The target is the nucleotide-binding universal stress UspA family protein from Streptomyces sp. 840.1.

Target sequence: MMHIPPAHRPKGDGPRTIVTGVDGSPTSLRAAAYAAGLARRQGARMVAVHVIRPPFGANMAPMADIELRGTLKEIAEQVRDDVHDGAEHVGMQVEFVTADGDPYAQLVRVTNQLGADALVVGASTRVGHRIVGSLAVRLVRSGLWPVTVVP

Starting minibinder sequence: MKDYSEKEEEYIDRIENWFYNGDPKKLFLIVPDPNTGDSVELLRNVDDELKVYEFKDFKELLDFLESQI

Backbone model:
Amino acid sequence: MMHIPPAHRPKGDGPRTIVTGVDGSPTSLRAAAYAAGLARRQGARMVAVHVIRPPFGANMAPMADIELRGTLKEIAEQVRDDVHDGAEHVGMQVEFVTADGDPYAQLVRVTNQLGADALVVGASTRVGHRIVGSLAVRLVRSGLWPVTVVP
Amino acid sequence: MKDYSEKEEEYIDRIENWFYNGDPKKLFLIVPDPNTGDSVELLRNVDDELKVYEFKDFKELLDFLESQI
């Protein structure tokens, strides 16, 4: 009987593509740092997704809408820079993607489109057993991907 | 800021690999901040209820996962 060693298996046999949701908060940036370290060690692709959420009552005054959109784009650029700076610190290249809409819906959509294997998200509040944030809870309940939560 | 030790990273990589190659739809992991010494939490979605299991460290969690095969 001959055993074929798995010498050509990818390092760790872990995910090929890891997606992390980032909103610029300290917890989301810690989650991105965790994901970057994991991706580096596993040889995986990492994609950071920032969802731009339109304000309530998007039918407000046109001039206010234009100014708000400009501010949201500037915020997204700052989040991109923060992610890039953190990734450079760990020697990792990270792709950055933006989407417009509901954070949960857009993260699910983009994660599907990328064919991601895993999701890493931050937790913004603590309740009891360290399960926090409606986004993290919704992603876990969806059952679509393995989810790692970074407090 | 303090990072996970090399040993902890080895355990993390094996745990995450276990999740990605298994049936991940009902499980997720809450990792501790390496600076606090907090426990590692594994969560399951059972009949619309999130059940929490705590492990003192990554090794204990890995041993548990490997025992489920």

All structures and outcomes here are computed, not measured by experiment.

## Step 1: L27M and F28M

Next to the starting design, the variant with L27M and F28M is predicted to bind the target better. Both positions lie in the binder's first strand. L27 only grazes target P146 and V147, whereas M27 rests against target I4 and forms a backbone hydrogen bond with V147. M28 keeps the phenylalanine's contacts with target V140, V147 and V149 and adds A136.

A flexible methionine may fit this nonpolar patch better than a rigid ring, although neither mutation can be credited alone. The variant becomes the incumbent, the best design so far and the basis for the next step.

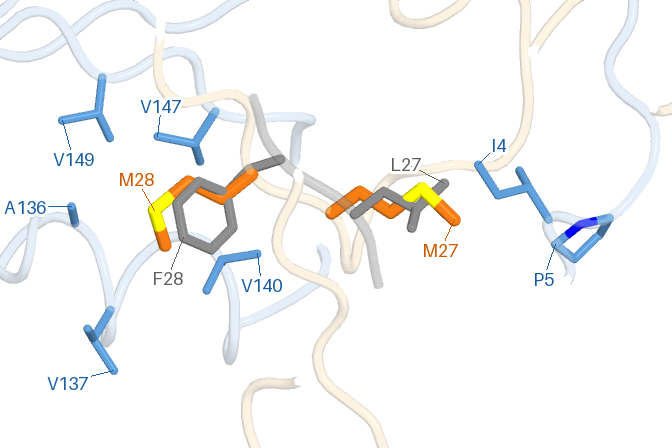
L27M and F28M, with old side chains in gray, new ones in orange and target residues, including I4, A136, V140 and V147, in blue. Only one of the repeated predictions is pictured each time, with dashes for its possible hydrogen bonds; the text follows the consensus of the predictions, so the two can differ.

## Step 2: E6D

In the E6D variant, predicted binding is about as strong as in the incumbent. Neither acid at this position in the binder's first helix makes a lasting contact with the target. Binder M28 loses its contact with target V147, at no evident cost. The incumbent stays.

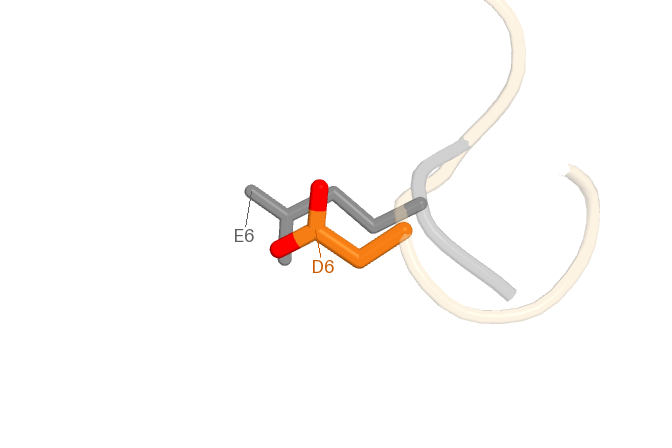
E6D, with no target residue near enough to draw.

## Step 3: Y20V

Given Y20V, predicted binding to the target rises. In the first helix, binder Y20 lies against target G14, P15 and D117, and the smaller valine retains P15 and D117. Elsewhere, binder N21 and I30 lose contact with target P10 and I131, respectively.

A compact side chain may sit more comfortably against these target loops, but the lost contacts do not themselves explain the gain. Y20V is carried forward.

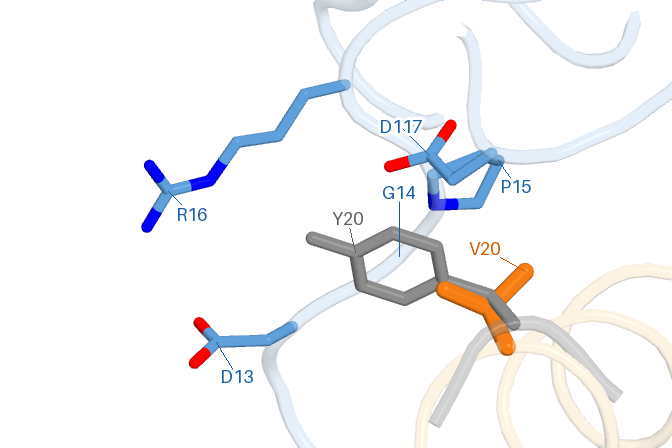
Y20V beside target G14, P15 and D117.

## Step 4: N17S

With N17S, the binder is expected to hold the target about as firmly as before. N17, in the first helix, touches target D13 and G14 and hydrogen-bonds to target Q42. Serine instead bonds to the backbone of target D13, and the binder shifts its position. One polar arrangement seems to substitute for the other, and the incumbent is unchanged.

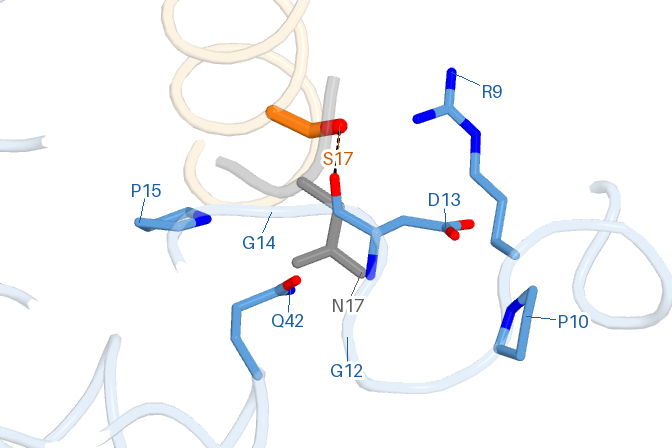
N17S near target D13, G14 and Q42.

## Step 5: E16L and N17A

Introducing E16L and N17A into the binder lowers its predicted affinity. E16, in the first helix, hydrogen-bonds to target Y34 and T148 while leaning on L38. Leucine touches target L38 and P15, but its side chain cannot form hydrogen bonds. A17 gives up the bond to target Q42 and only brushes D13 and G14 there.

Losing these polar links is a plausible cause, though the two mutations' shares cannot be separated. Neither is kept.

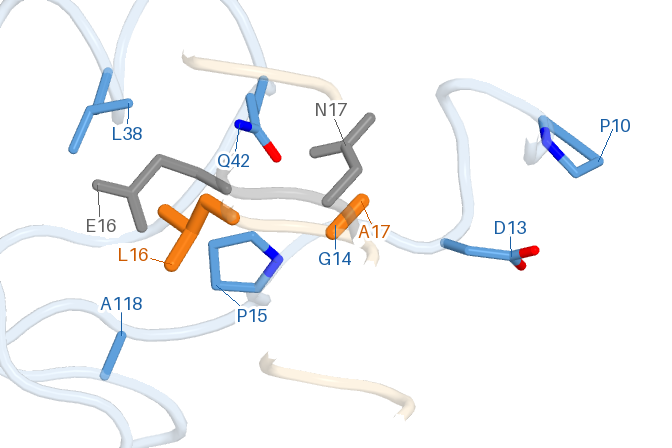
E16L and N17A with target D13, G14, P15, L38 and Q42.

## Step 6: I12L and E16D

Compared with the incumbent, the variant with I12L and E16D is predicted to bind far worse. Binder I12, in the first helix, rests on target Y34, whereas leucine contacts target R41 instead. D16 loses the glutamate's hydrogen bonds to target Y34 and T148, touching L38 and Q42 and forming a salt bridge with R41.

The binder shifts, and its E9 no longer lies against target R41. Both mutated positions have let go of Y34, which may account for the large loss. The pair is discarded.

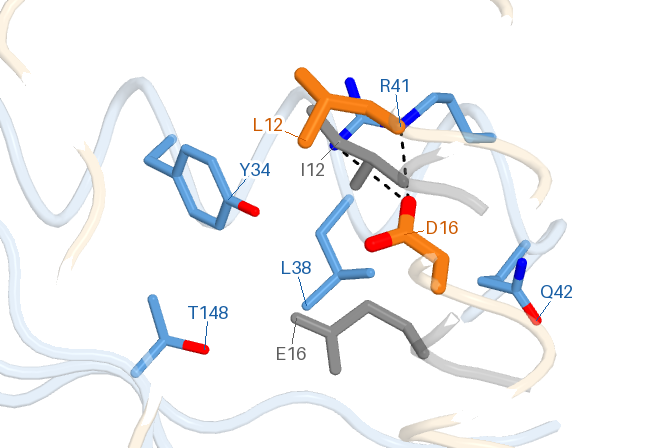
I12L and E16D among target Y34, L38, R41, Q42 and T148.

## Step 7: E9P and L42I

In the variant with E9P and L42I, computed binding is far weaker than in the incumbent. Binder E9 forms a salt bridge from the first helix to target R41, while binder L42, in the second strand, has no stable target contact.

The variant cannot be placed reliably on the target, so its contacts are unknown. Proline removes the charge and tends to disrupt helices, making E9P the likelier cause, though it is not tested alone. The incumbent stands.

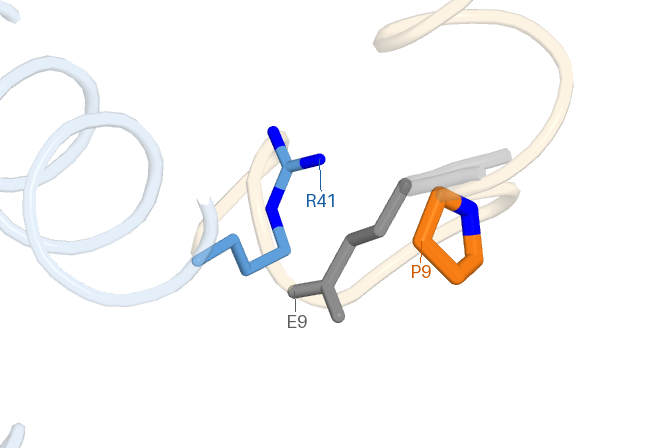
E9P beside target R41.

## Step 8: D48W

Given D48W, predicted binding drops sharply. D48 sits in a binder loop and hydrogen-bonds through its backbone to target R41. No dependable bound arrangement emerges for the variant, so any explanation is tentative: a bulky tryptophan may distort the loop, and it removes a negative charge near an arginine. D48 is retained.

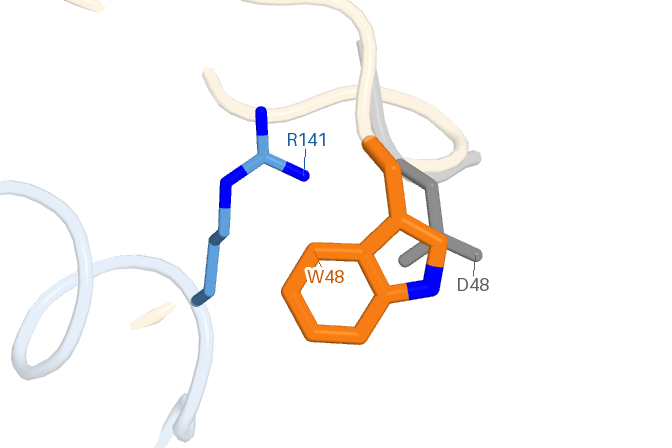
D48W near target R141, with the variant laid onto the incumbent's pose.

## Step 9: G22F and M27G

With G22F and M27G, the binder is modelled as holding the target about as firmly as the incumbent does. Binder loop position 22 makes no persistent target contact as either residue. In the first strand, G27 keeps the backbone hydrogen bond with target V147, which needs no side chain.

This suggests that position 27 contributes mainly through its backbone. Neither mutation is adopted.

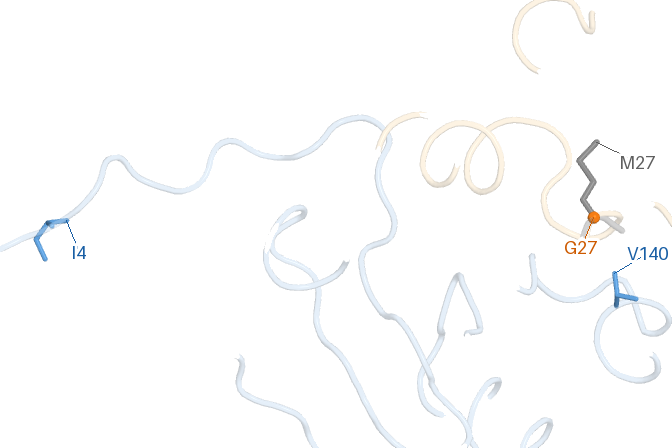
M27G with target I4 and V140.

## Step 10: E16D

Introducing E16D alone lowers the binder's predicted affinity. Aspartate keeps the charge but is one methylene shorter, and the hydrogen bonds to target Y34 and T148 disappear. It still touches target L38, and now forms a salt bridge with target R16 and a hydrogen bond to Q42. The binder shifts, its V20 leaving target P15 and its N21 releasing the backbone of target D13.

Reach appears to matter more than charge here. The loss is smaller than in step 6, suggesting that I12L adds a cost there. E16D is not kept.

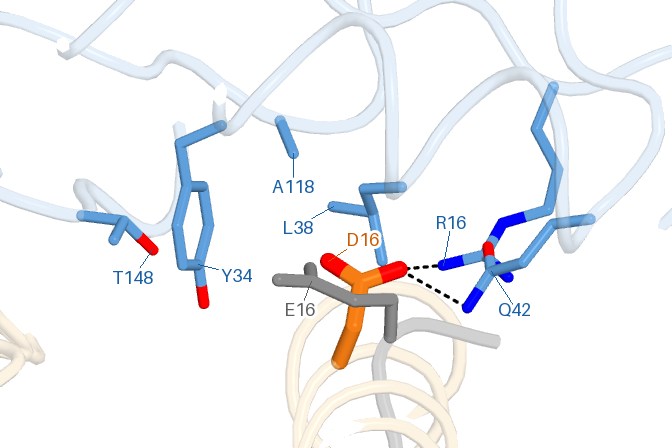
E16D among target R16, Y34, L38, Q42 and T148.

## Step 11: D23P and F55Y

Next to the incumbent, the variant with D23P and F55Y is predicted to bind much worse. Binder position 23 lies in the loop before the first strand and position 55 in the third strand, and neither engages the target steadily before or after.

Yet binder N21 and M27 lose their hydrogen bonds to the backbones of target D13 and V147, and binder K25 leaves target L144. These losses flank position 23, so proline may be reshaping the loop, though F55Y could contribute. Both are dropped.

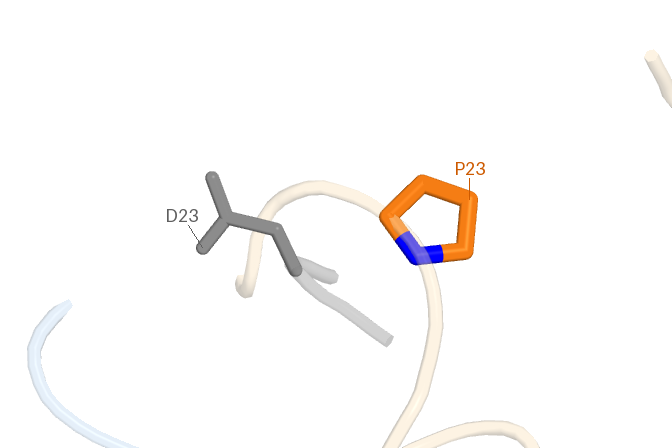
D23P, with no target residue within drawing range.

## Step 12: I12Y and K25M

In the variant with I12Y and K25M, modelled binding is much weaker than in the incumbent. Binder position 12 moves from target Y34 to L38, and loop position 25 from target L144 to W145. Binder E16 also loses its hydrogen bond to target Y34, although binder Y4 gains one.

As in step 6, replacing I12 coincides with disturbed contacts around Y34, but the effect of K25M cannot be separated out. The incumbent remains.

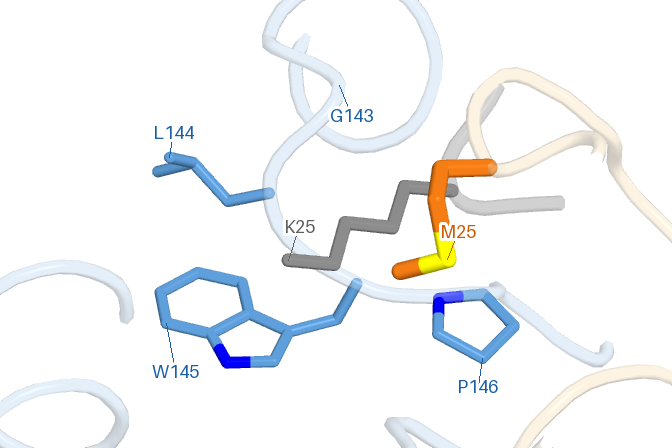
K25M beside target G143, L144, W145 and P146.

## Step 13: M28R

Given M28R, computed binding drops. Binder M28 covers target A136, V140, V147 and V149. Arginine keeps V140 and V147 and adds a hydrogen bond to the V140 backbone, but loses A136 and V149. The new bond probably cannot repay the cost of bringing a charge into a nonpolar patch. Methionine stays.

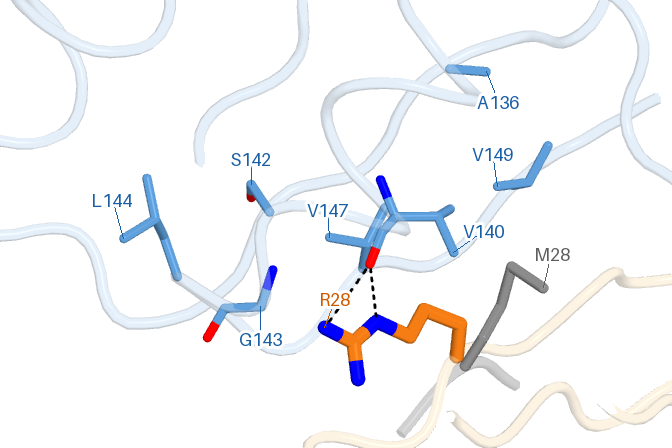
M28R with target A136, V140, V147 and V149.

## Step 14: E16D and D48E

With E16D and D48E, the binder is expected to hold the target less firmly. D16 again trades the hydrogen bonds to target Y34 and T148 for a salt bridge with target R16, and the binder moves. In the loop, E48 lacks the backbone hydrogen bond that D48 makes to target R141.

E16D alone is already unfavorable, so this says little about D48E. Neither is carried forward.

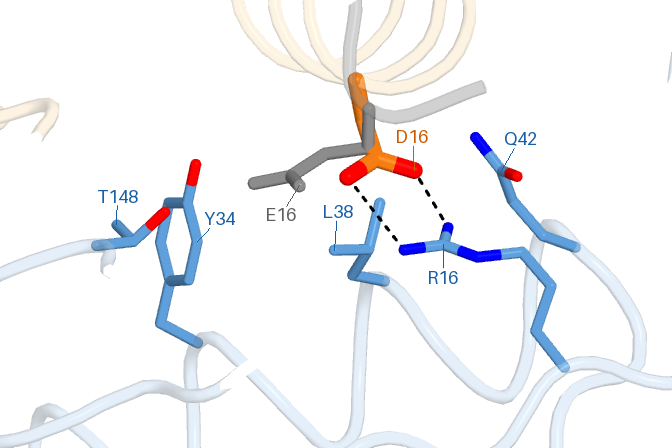
E16D near target R16, Y34, L38 and T148.

## Step 15: R14K

Introducing R14K leaves the binder's predicted affinity about the same. This first-helix position keeps its positive charge and has no steady target partner in either form. Elsewhere, binder P24 gains contact with target P146 while binder N45 loses contact with target R141. The incumbent is unchanged.

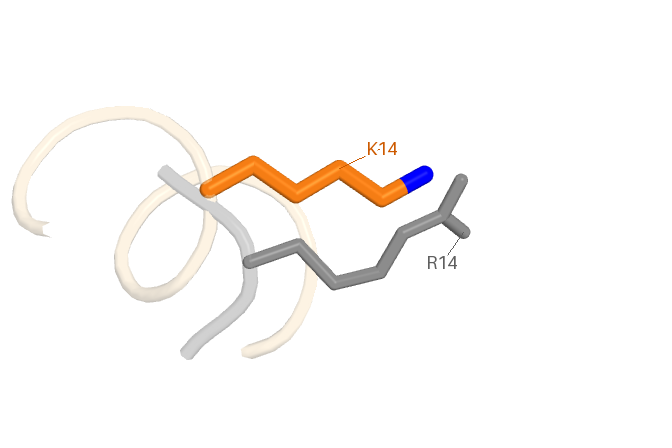
R14K, with no target residue close enough to show.

## Step 16: V20S and M28F

Against the incumbent, the variant with V20S and M28F is predicted to bind worse. Binder S20 keeps target P15 and bonds to the backbone of target D13, but loses D117. F28 touches target V140 and V147 without reaching A136 or V149. The binder shifts, and its M27 and D48 lose their backbone hydrogen bonds to target V147 and R141.

Like step 1, this fits a preference for methionine at 28, though V20S may share the blame. Both are set aside.

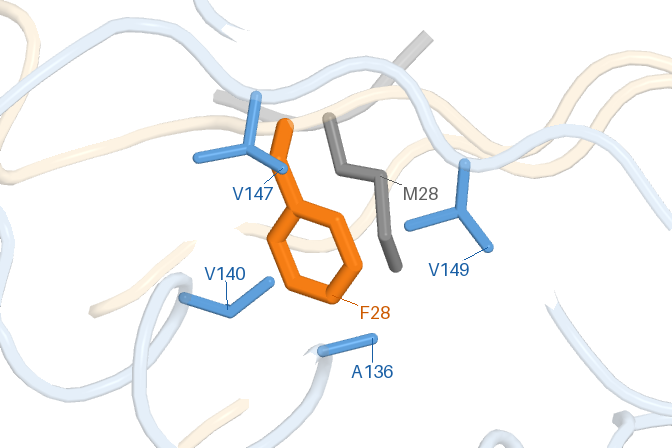
M28F against target A136, V140, V147 and V149.

## Step 17: P24A and N45V

In the variant with P24A and N45V, predicted binding is stronger than in the incumbent. Binder loop position 24 only skims target P146 as either residue. In the second strand, N45 touches target R141, while valine reaches both R141 and V140. Binder K26 also gains a hydrogen bond to the R141 backbone.

Valine may extend the nonpolar contact around V140, and alanine may let the loop adjust. Their effects are not isolated, and both enter the incumbent.

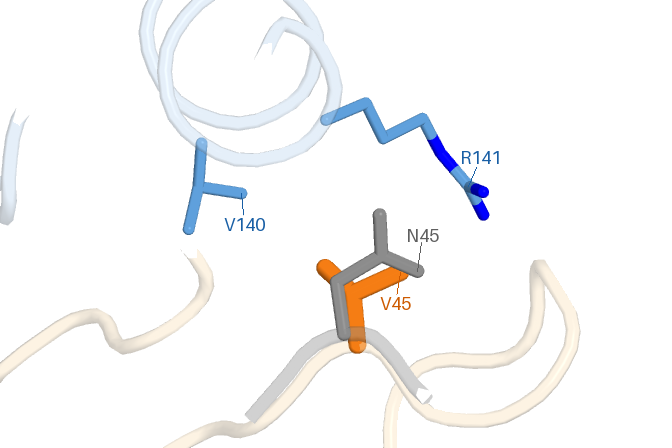
N45V beside target V140 and R141.

## Step 18: E16H and N17S

Given E16H and N17S, predicted binding rises. Binder H16 keeps a hydrogen bond to target Y34, loses the one to T148, and lies against Y34, L38 and T148. S17 exchanges the hydrogen bond to target Q42 for one to the backbone of target G14.

N17S alone makes little difference in step 4, which points toward histidine, though that comparison uses an earlier incumbent. Its ring plausibly helps by combining a hydrogen bond with broader packing. Both mutations are kept.

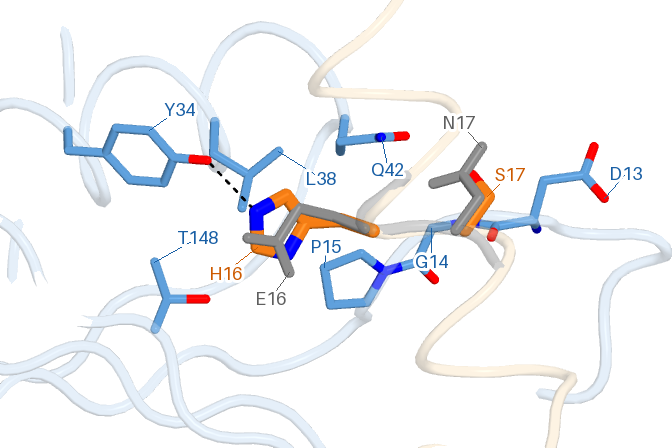
E16H and N17S among target G14, Y34, L38, Q42 and T148.

## What the predictions favor

The best design overall comes from step 18 and carries E16H, N17S, Y20V, P24A, L27M, F28M and N45V. It is predicted to bind far better than the start, with a confidently modelled interface.

Final sequence: MKDYSEKEEEYIDRIHSWFVNGDAKKMMLIVPDPNTGDSVELLRVVDDELKVYEFKDFKELLDFLESQI

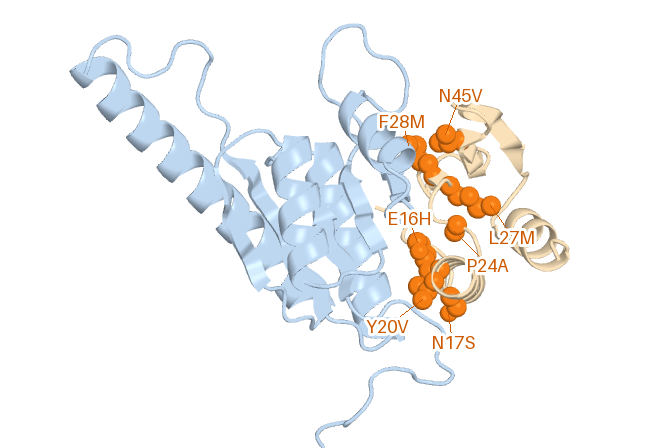
The final complex, with the target in pale blue, the binder in pale orange and the side chains that differ from the start as orange spheres.

The predictions favor a binder that pairs a strand with the target's strand. Binder M27, L29 and V31 supply backbone hydrogen bonds to target V147 and V149, and the side chain at 27 appears dispensable. Alongside, the target's patch around A136, V137 and V140 suits nonpolar groups: a flexible methionine at binder position 28, supported by V45 and L50.

On the binder's first helix, the favored design sets acidic E9 and D13 against target R41, and I12 against target Y34. Position 16 does best with a side chain that can reach and hydrogen-bond to Y34, such as glutamate or, apparently better, histidine. Facing the target's D13 to P15 loop, the binder uses a compact nonpolar residue at 20 and hydrogen-bonding residues at 17 and 21.

The predictions argue against aspartate at binder position 16, arginine at 28 and tryptophan at 48. Paired mutations also cast doubt on leucine at 16, replacements for I12, and proline at 9 or 23. A new salt bridge or hydrogen bond is no assurance of better predicted binding when existing contacts are lost to make it.